Researcher: The surface this nanobody covers on its target, a YezG family immunity protein from Paenibacillus, is formed mostly by two helices and nearby loops.

The target sequence is MPRGKTEELYQLIGNKLIGIIPDEWREIYLYAEILPSSRIIYFYFESTTKKELIYSHSIPDIYGVDELIYDRLCEELQAYFVELNKESRGASDDNWTNLTMYLDSSGKFSIDYNYDEVVYNPSEQRTIWKYKVLGLLPKEEFLQEYLDEYLKQ

The starting nanobody is QVQLVETGGGLVQAGGSLRLSCAASGRTESILAMAWFRQAPGTEREFVALITRYGLTFYADSVKGRFVISRDNDKNMAYLQMNSLKSEDTAIYYCGARSLGVLGDPENPEGIAYWGQGTQVTVSS

Folding the sequences together gives this model.
Amino acid sequence: MPRGKTEELYQLIGNKLIGIIPDEWREIYLYAEILPSSRIIYFYFESTTKKELIYSHSIPDIYGVDELIYDRLCEELQAYFVELNKESRGASDDNWTNLTMYLDSSGKFSIDYNYDEVVYNPSEQRTIWKYKVLGLLPKEEFLQEYLDEYLKQ
Amino acid sequence: QVQLVETGGGLVQAGGSLRLSCAASGRTESILAMAWFRQAPGTEREFVALITRYGLTFYADSVKGRFVISRDNDKNMAYLQMNSLKSEDTAIYYCGARSLGVLGDPENPEGIAYWGQGTQVTVSS
């Protein structure tokens, strides 16, 4: 059923995140960007064992897990968001360009879809997203310049 | 190390119900999730259900709506309530545990760090 596909994808995404995170977590904050020429997926999770937010792509270094397995799981997660984007296409062919997904350890989740054009490069976009979603300030000067320019608007 | 012991298997009529239990002991603080898998003769071990420490659940499509996984963290127990049983549910049911530091899909047996010995479920008629 077409209506059931979106709910199925949400379950597949949640299941995949369980497999990607080799730790106990309380909350996940995920960014997905699906454009014709690019796909970018990353997340942060609140580790209960380490008591800190952990960037998803730091998992291989922090936990010492196999990078090839990690990369495969990430590619499969990306594929689910590509499918979600296809299922979301509107009647006039408009669609979200990026989203933020929140998932807590009890299974409560929400998704904020954004239909605006993505105008920032990936590093700039992530810097802005981390500020808006996580309340984090960049440590490096060139990233701080991205945030400063955004905030002038 | 973690030890897992299943109980509750047996013979039941089609349409009936059965409840499996899995007791965990040892270094249970390292357990991220508890799961049930099953294996019929001549097949590979297949995923049935998983529950995280905070109660988030996942099910195989073949059991969704009929089986309910639960856990009691204080007692280090996981349970599988199996309703509306069918002959194709006949299998050895294994309790499994995912631990800290392990990657892999919940549906993949390779993502399970510890296994129990299994308990037989037979659905007749």

Numbering is sequential along each chain, without antibody conventions, and swaps always name binder residues.

Modeller: Every structure here is computed, as is every judgment that binding rises, falls or holds, and nothing is measured.

Researcher: In CDR3, P106 rests against target N15 and I18. I'm curious whether P106R is predicted to hold the target more firmly than the starting design.

Modeller: No, far less firmly. No reliable pose emerges. Proline is compact and stiffens the loop, so a long, charged arginine may cost both fit and shape.

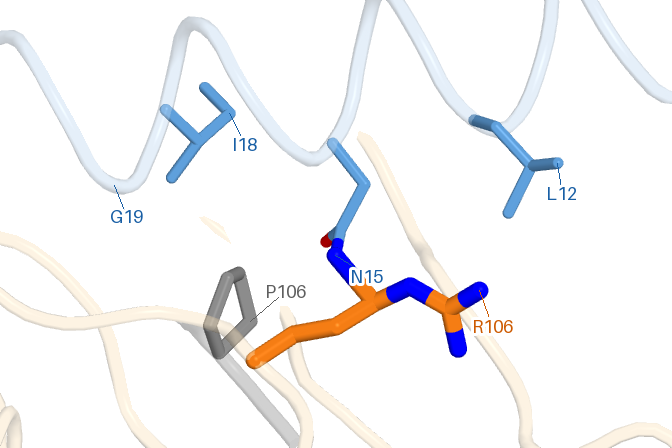
P106R beside target N15, I18 and G19, with the old side chain gray, the new one orange and target residues blue. Each close-up shows one of several predicted models, with close polar atoms joined by dashes; the text counts only contacts that most of the models share.

Researcher: Also in CDR3, L103 contacts target I20, P22, V65, I69 and Y70. Would you expect L103I to help engagement?

Modeller: Yes, it should help. Isoleucine keeps those contacts and adds target L73, while binder P106 gains target G19. Branching nearer the backbone probably suits this hydrophobic patch. This becomes the running best.

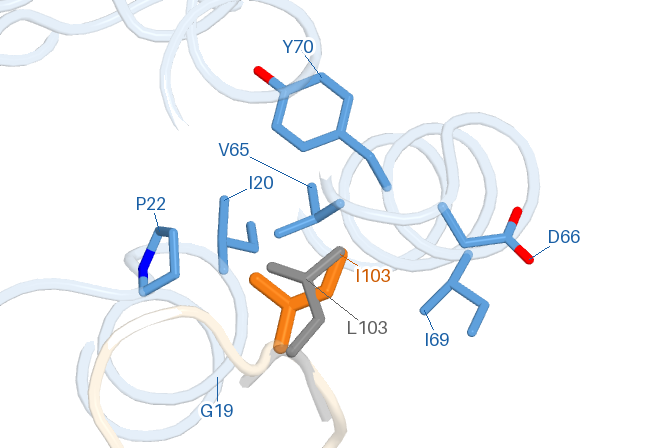
L103I among target I20, P22, V65, I69 and Y70.

Researcher: L100, in CDR3, only grazes target P22, D23 and T49. What is the predicted verdict on L100N: tighter, looser or the same?

Modeller: Much looser, with no dependable complex. Such light contacts don't explain a loss that large. Perhaps asparagine alters the loop's shape.

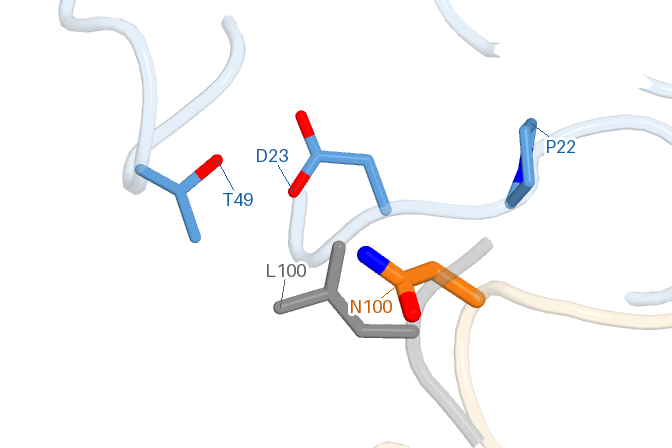
L100N, placed on the earlier pose, near target P22, D23 and T49.

Researcher: Y54 in CDR2 hydrogen-bonds to target E24 and lies against it and S105. G111 in CDR3 has no lasting target contact. Does Y54G with G111F improve predicted binding?

Modeller: Yes, and the pair joins the running best. G54 merely brushes target S105 and S106, F111 meets target I69, and binder T52 and L56 settle onto target I18. Removing one ring may let CDR2 sit closer while the other adds hydrophobic contact, but their shares can't be separated.

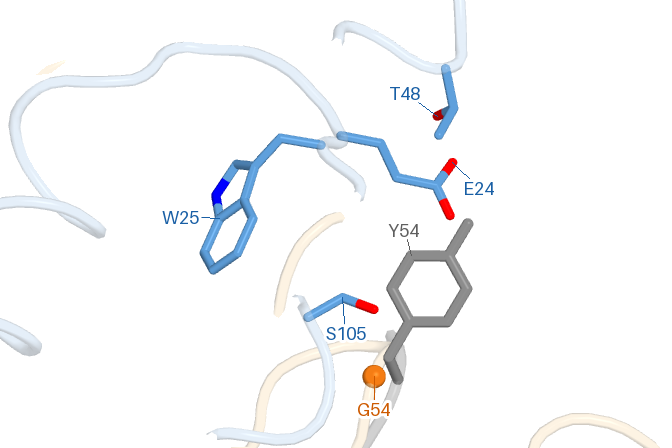
Y54G near target E24, W25 and S105.

Researcher: In CDR3, G104 makes a backbone-to-backbone hydrogen bond with target G19, and E107 hydrogen-bonds to target N15. Might G104Y with E107K make a weaker binder?

Modeller: Yes, a far weaker one is predicted, with no trustworthy pose. Tyrosine could crowd the close backbone approach, and lysine reverses the charge of a bonding residue. Either could be responsible.

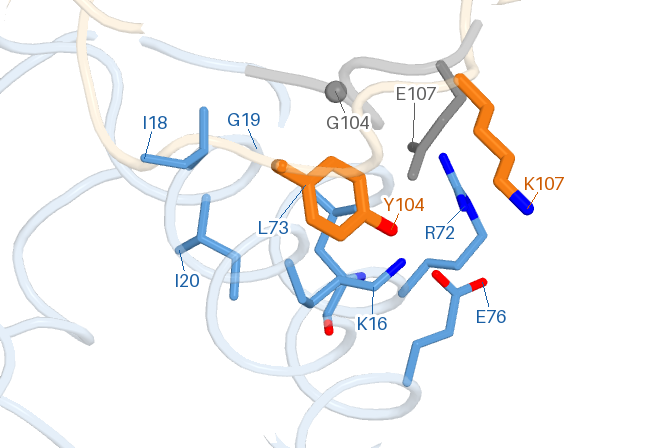
G104Y and E107K, placed on the earlier pose, near target K16, G19 and R72.

Researcher: F58 in CDR2 covers target G14, N15 and I18. Is F58L predicted to grip more firmly than the running best?

Modeller: No, about as firmly, so F58 stays. Leucine keeps only target N15, and binder P106 and E107 lose contacts with that helix. However, binder L56 gains target W25 and L103, and framework K64 hydrogen-bonds to target Q11. The gains and losses seem to cancel.

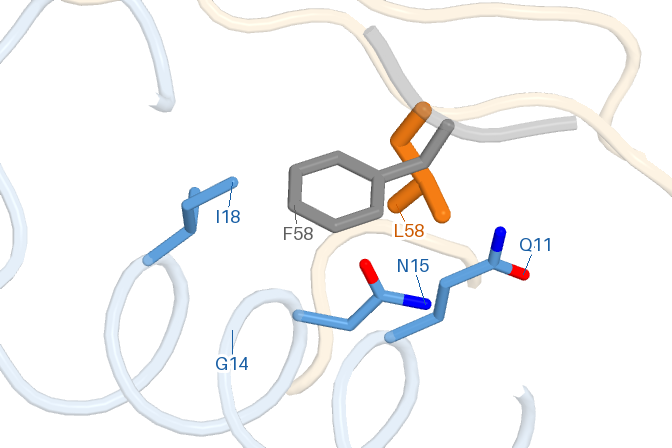
F58L beside target G14, N15 and I18.

Researcher: R53 in CDR2 forms a salt bridge with target E24, and G104 has its backbone bond to target G19. Would you expect R53E with G104S to help?

Modeller: No, it should hinder engagement severely, and no convincing pose appears. Glutamate would face another negative charge, and even serine may be too large at 104. The two effects are confounded.

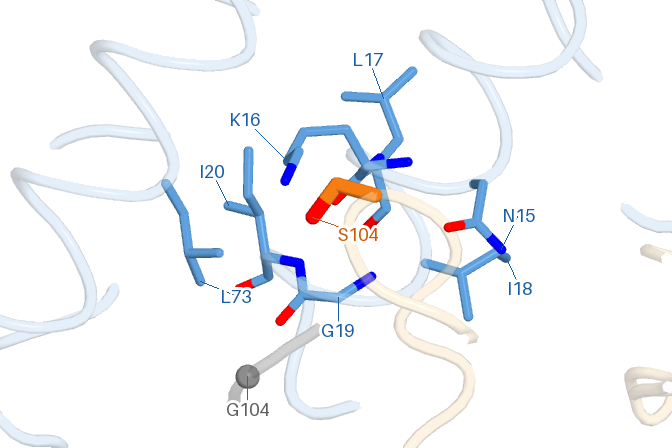
G104S, placed on the earlier pose, near target I18, G19 and I20.

Researcher: Take G104H alone, at that same backbone contact with target G19. Is the prediction tighter, looser or the same?

Modeller: Much looser, without a settled pose. Here the loss belongs to position 104 itself. Glycine has no side chain and allows unusual backbone angles, either of which could let the loop lie close against the helix.

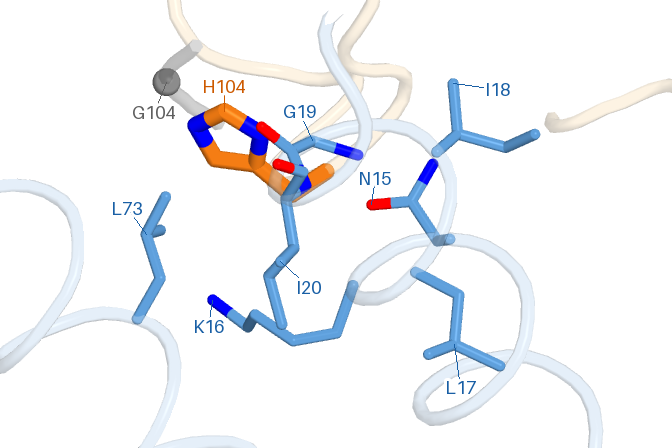
G104H, placed on the earlier pose, near target K16, G19 and L73.

Researcher: L100 now leans on target D23, while A113 in CDR3 makes no consistent target contact. Does L100K with A113S improve computed binding?

Modeller: Yes, and both enter the running best. K100 only skims target P22 and T49, and S113 stays off the target. Elsewhere, binder R98 now hydrogen-bonds to the backbone of target I18 and I21, and F111 meets target G19, though P106 loses target I18. The benefit looks indirect, perhaps a resettling of CDR3, and neither swap can take sole credit.

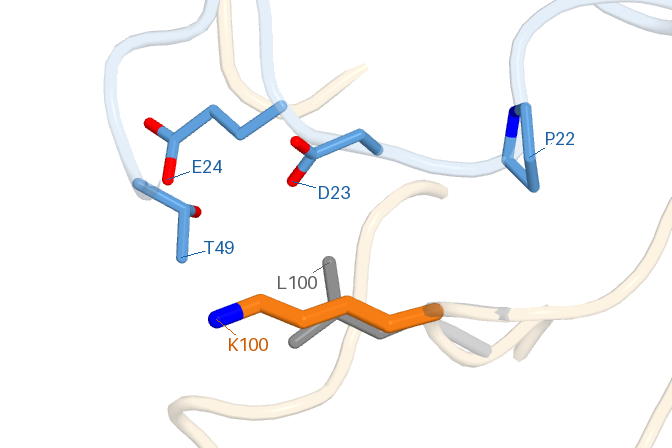
L100K near target P22, D23 and T49.

Researcher: F58 lies over target G14, N15 and I18, and G104 bonds to target G19. I wonder whether F58L with G104L weakens binding.

Modeller: Yes, greatly, by prediction, and the complex has no reliable arrangement. F58L alone was neutral earlier, so the likelier cause is leucine crowding position 104.

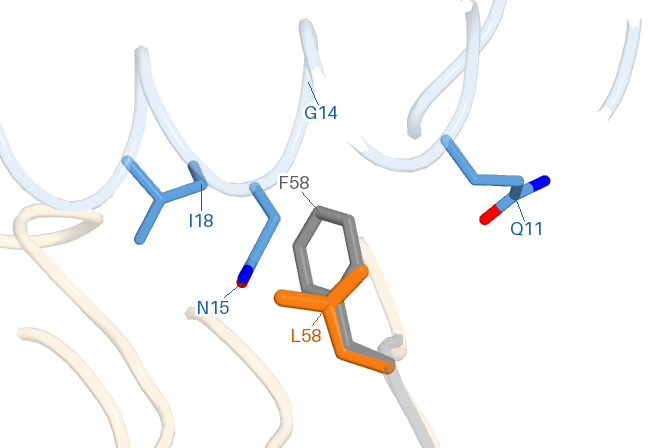
F58L, placed on the earlier pose, beside target G14, N15 and I18.

Researcher: I103 sits among target I20, P22, V65, I69, Y70 and L73. Is the reversal I103L predicted to hold more firmly than the running best?

Modeller: No, less firmly. Leucine keeps the rest but loses target I20 and P22. It reached both in the starting design, so its exact contacts depend on context, yet both comparisons favor isoleucine, presumably for its shape.

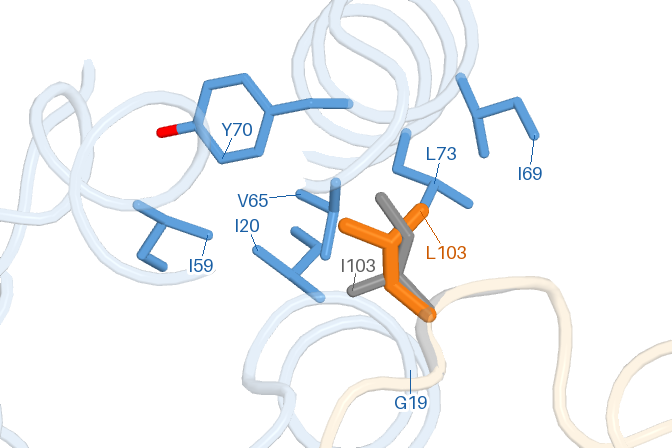
I103L among target I20, V65, I69, Y70 and L73.

Researcher: V102 in CDR3 lightly touches target G19 and P22, beside G104's bond to target G19. Would you expect V102G with G104Y to help?

Modeller: No, it should badly hinder engagement, leaving no credible pose. Any flexibility gained at 102 apparently fails to accommodate tyrosine at 104. What V102G does alone is unknown.

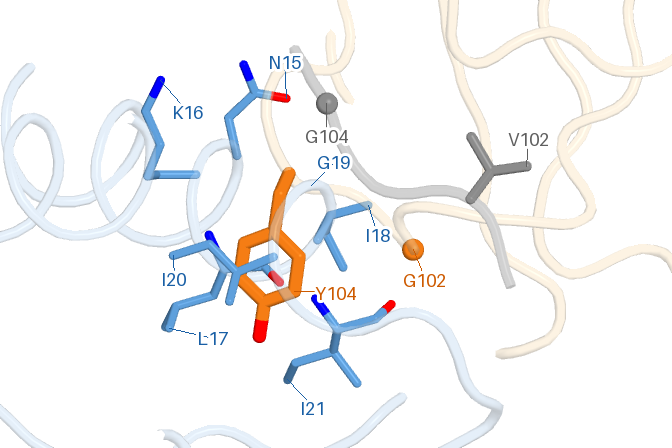
G104Y and V102G, placed on the earlier pose, near target I18, G19 and I20.

Researcher: Consider F58L, at the contact with target G14, N15 and I18, with G104D, at the bond to target G19. What is the predicted verdict?

Modeller: Far looser, again with no dependable pose. Aspartate is the main suspect, since it would push both bulk and charge into a tight backbone contact.

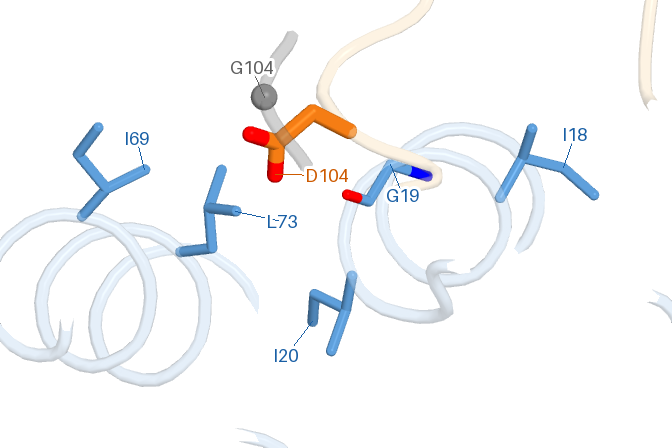
G104D, placed on the earlier pose, near target G19, I20 and L73.

Researcher: D105 in CDR3 forms salt bridges with target K16 and R72, but lies near the like charge of target E76. Its neighbor G104 bonds to target G19. Does G104Y with D105Y improve predicted binding?

Modeller: No, it makes binding much worse, and no pose is convincing. Tyrosine can't keep those salt bridges, but replacing G104 could suffice to explain the loss, so this says little about 105.

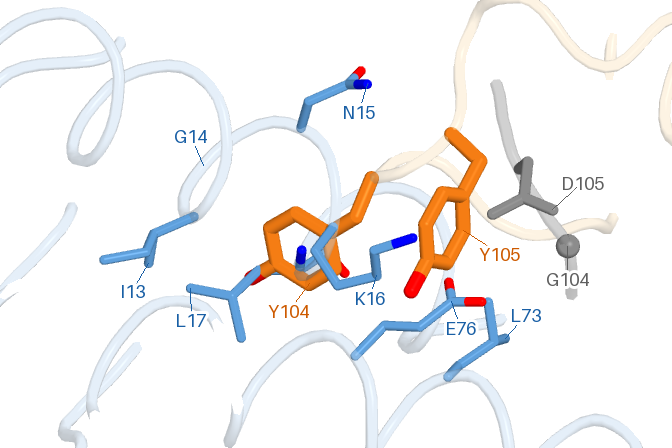
D105Y and G104Y, placed on the earlier pose, near target K16, L73 and E76.

Researcher: K100 just brushes target P22 and T49, and G104 pairs with target G19. Might K100N with G104K make a weaker binder?

Modeller: Yes, much weaker in the model, with no reliable placement. Asparagine at 100 and a side chain at 104 each did harm alone earlier, so both may contribute.

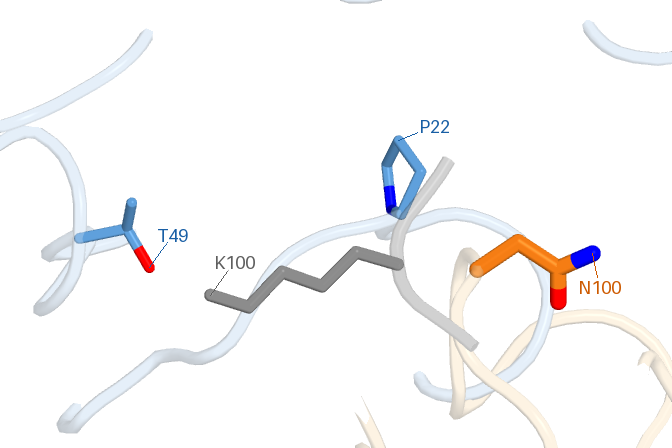
K100N, placed on the earlier pose, near target P22 and T49.

Researcher: D105 bridges to target K16 and R72, close to target E76. Is D105F alone predicted to bind more firmly than the running best?

Modeller: No, about as firmly, so D105 stays. The ring lies against target R72, L73 and E76. That packing, plus relief from charge repulsion, plausibly offsets the lost salt bridges.

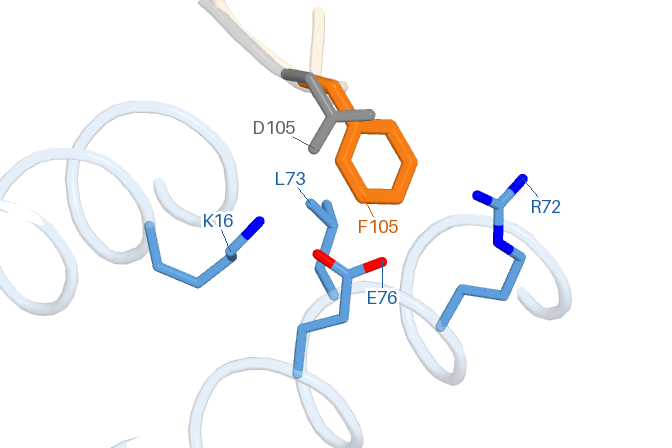
D105F among target K16, R72, L73 and E76.

Researcher: F58 covers target G14, N15 and I18, and R98 in CDR3 hydrogen-bonds to the backbone of target I18 and I21. Would you expect F58S with R98G to help?

Modeller: No, it should hinder engagement. S58 hydrogen-bonds to target N15 and binder P106 regains target I18, but G98 makes no lasting contact. Those gains probably can't repay the lost ring and arginine bonds, though neither loss is isolated.

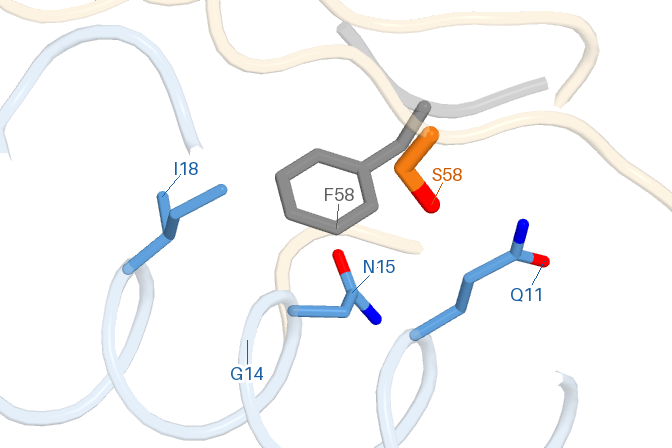
F58S beside target G14, N15 and I18.

Researcher: Which design comes out best overall, and what does this target want?

Modeller: The best carries Y54G, L100K, L103I, G111F and A113S, and is predicted to bind far better than the start, with a confidently modelled interface.

Its sequence is QVQLVETGGGLVQAGGSLRLSCAASGRTESILAMAWFRQAPGTEREFVALITRGGLTFYADSVKGRFVISRDNDKNMAYLQMNSLKSEDTAIYYCGARSKGVIGDPENPEFISYWGQGTQVTVSS

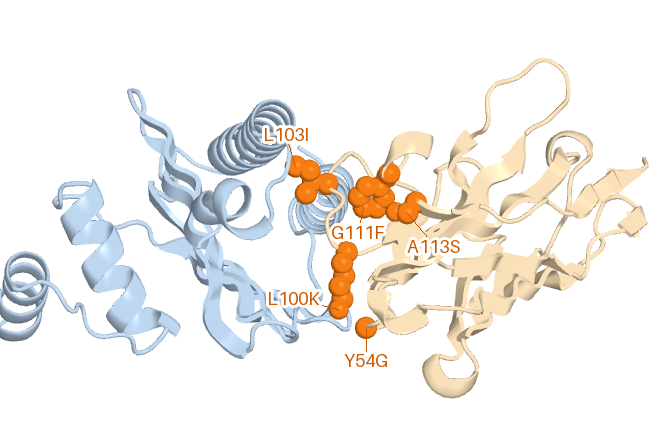
The final complex, with the target pale blue, the binder pale orange and side chains that differ from the start as orange spheres.

Modeller: The predictions favor a CDR3 fitted closely around target I18 to P22. Binder G101 and G104 make backbone bonds there, R98 adds hydrogen bonds from its long side chain, and compact P106 rests on the helix. Isoleucine is preferred over leucine at 103, in the hydrophobic patch between target I20 and Y70.

Around that core, binder L32 lies on target P22 to E24, R53 supplies a positive partner for target E24, and T52, L56 and F58 cover target I18, although these are mostly supported by contacts rather than single swaps. Position 58 accepts phenylalanine or leucine, and 105 accepts aspartate or phenylalanine. G54 with F111, and K100 with S113, are favored as pairs.

Above all, the predictions argue against replacing G104, since every variant that does so loses its pose. They also disfavor arginine at 106, asparagine at 100, and stripping the large side chains from 58 and 98 together.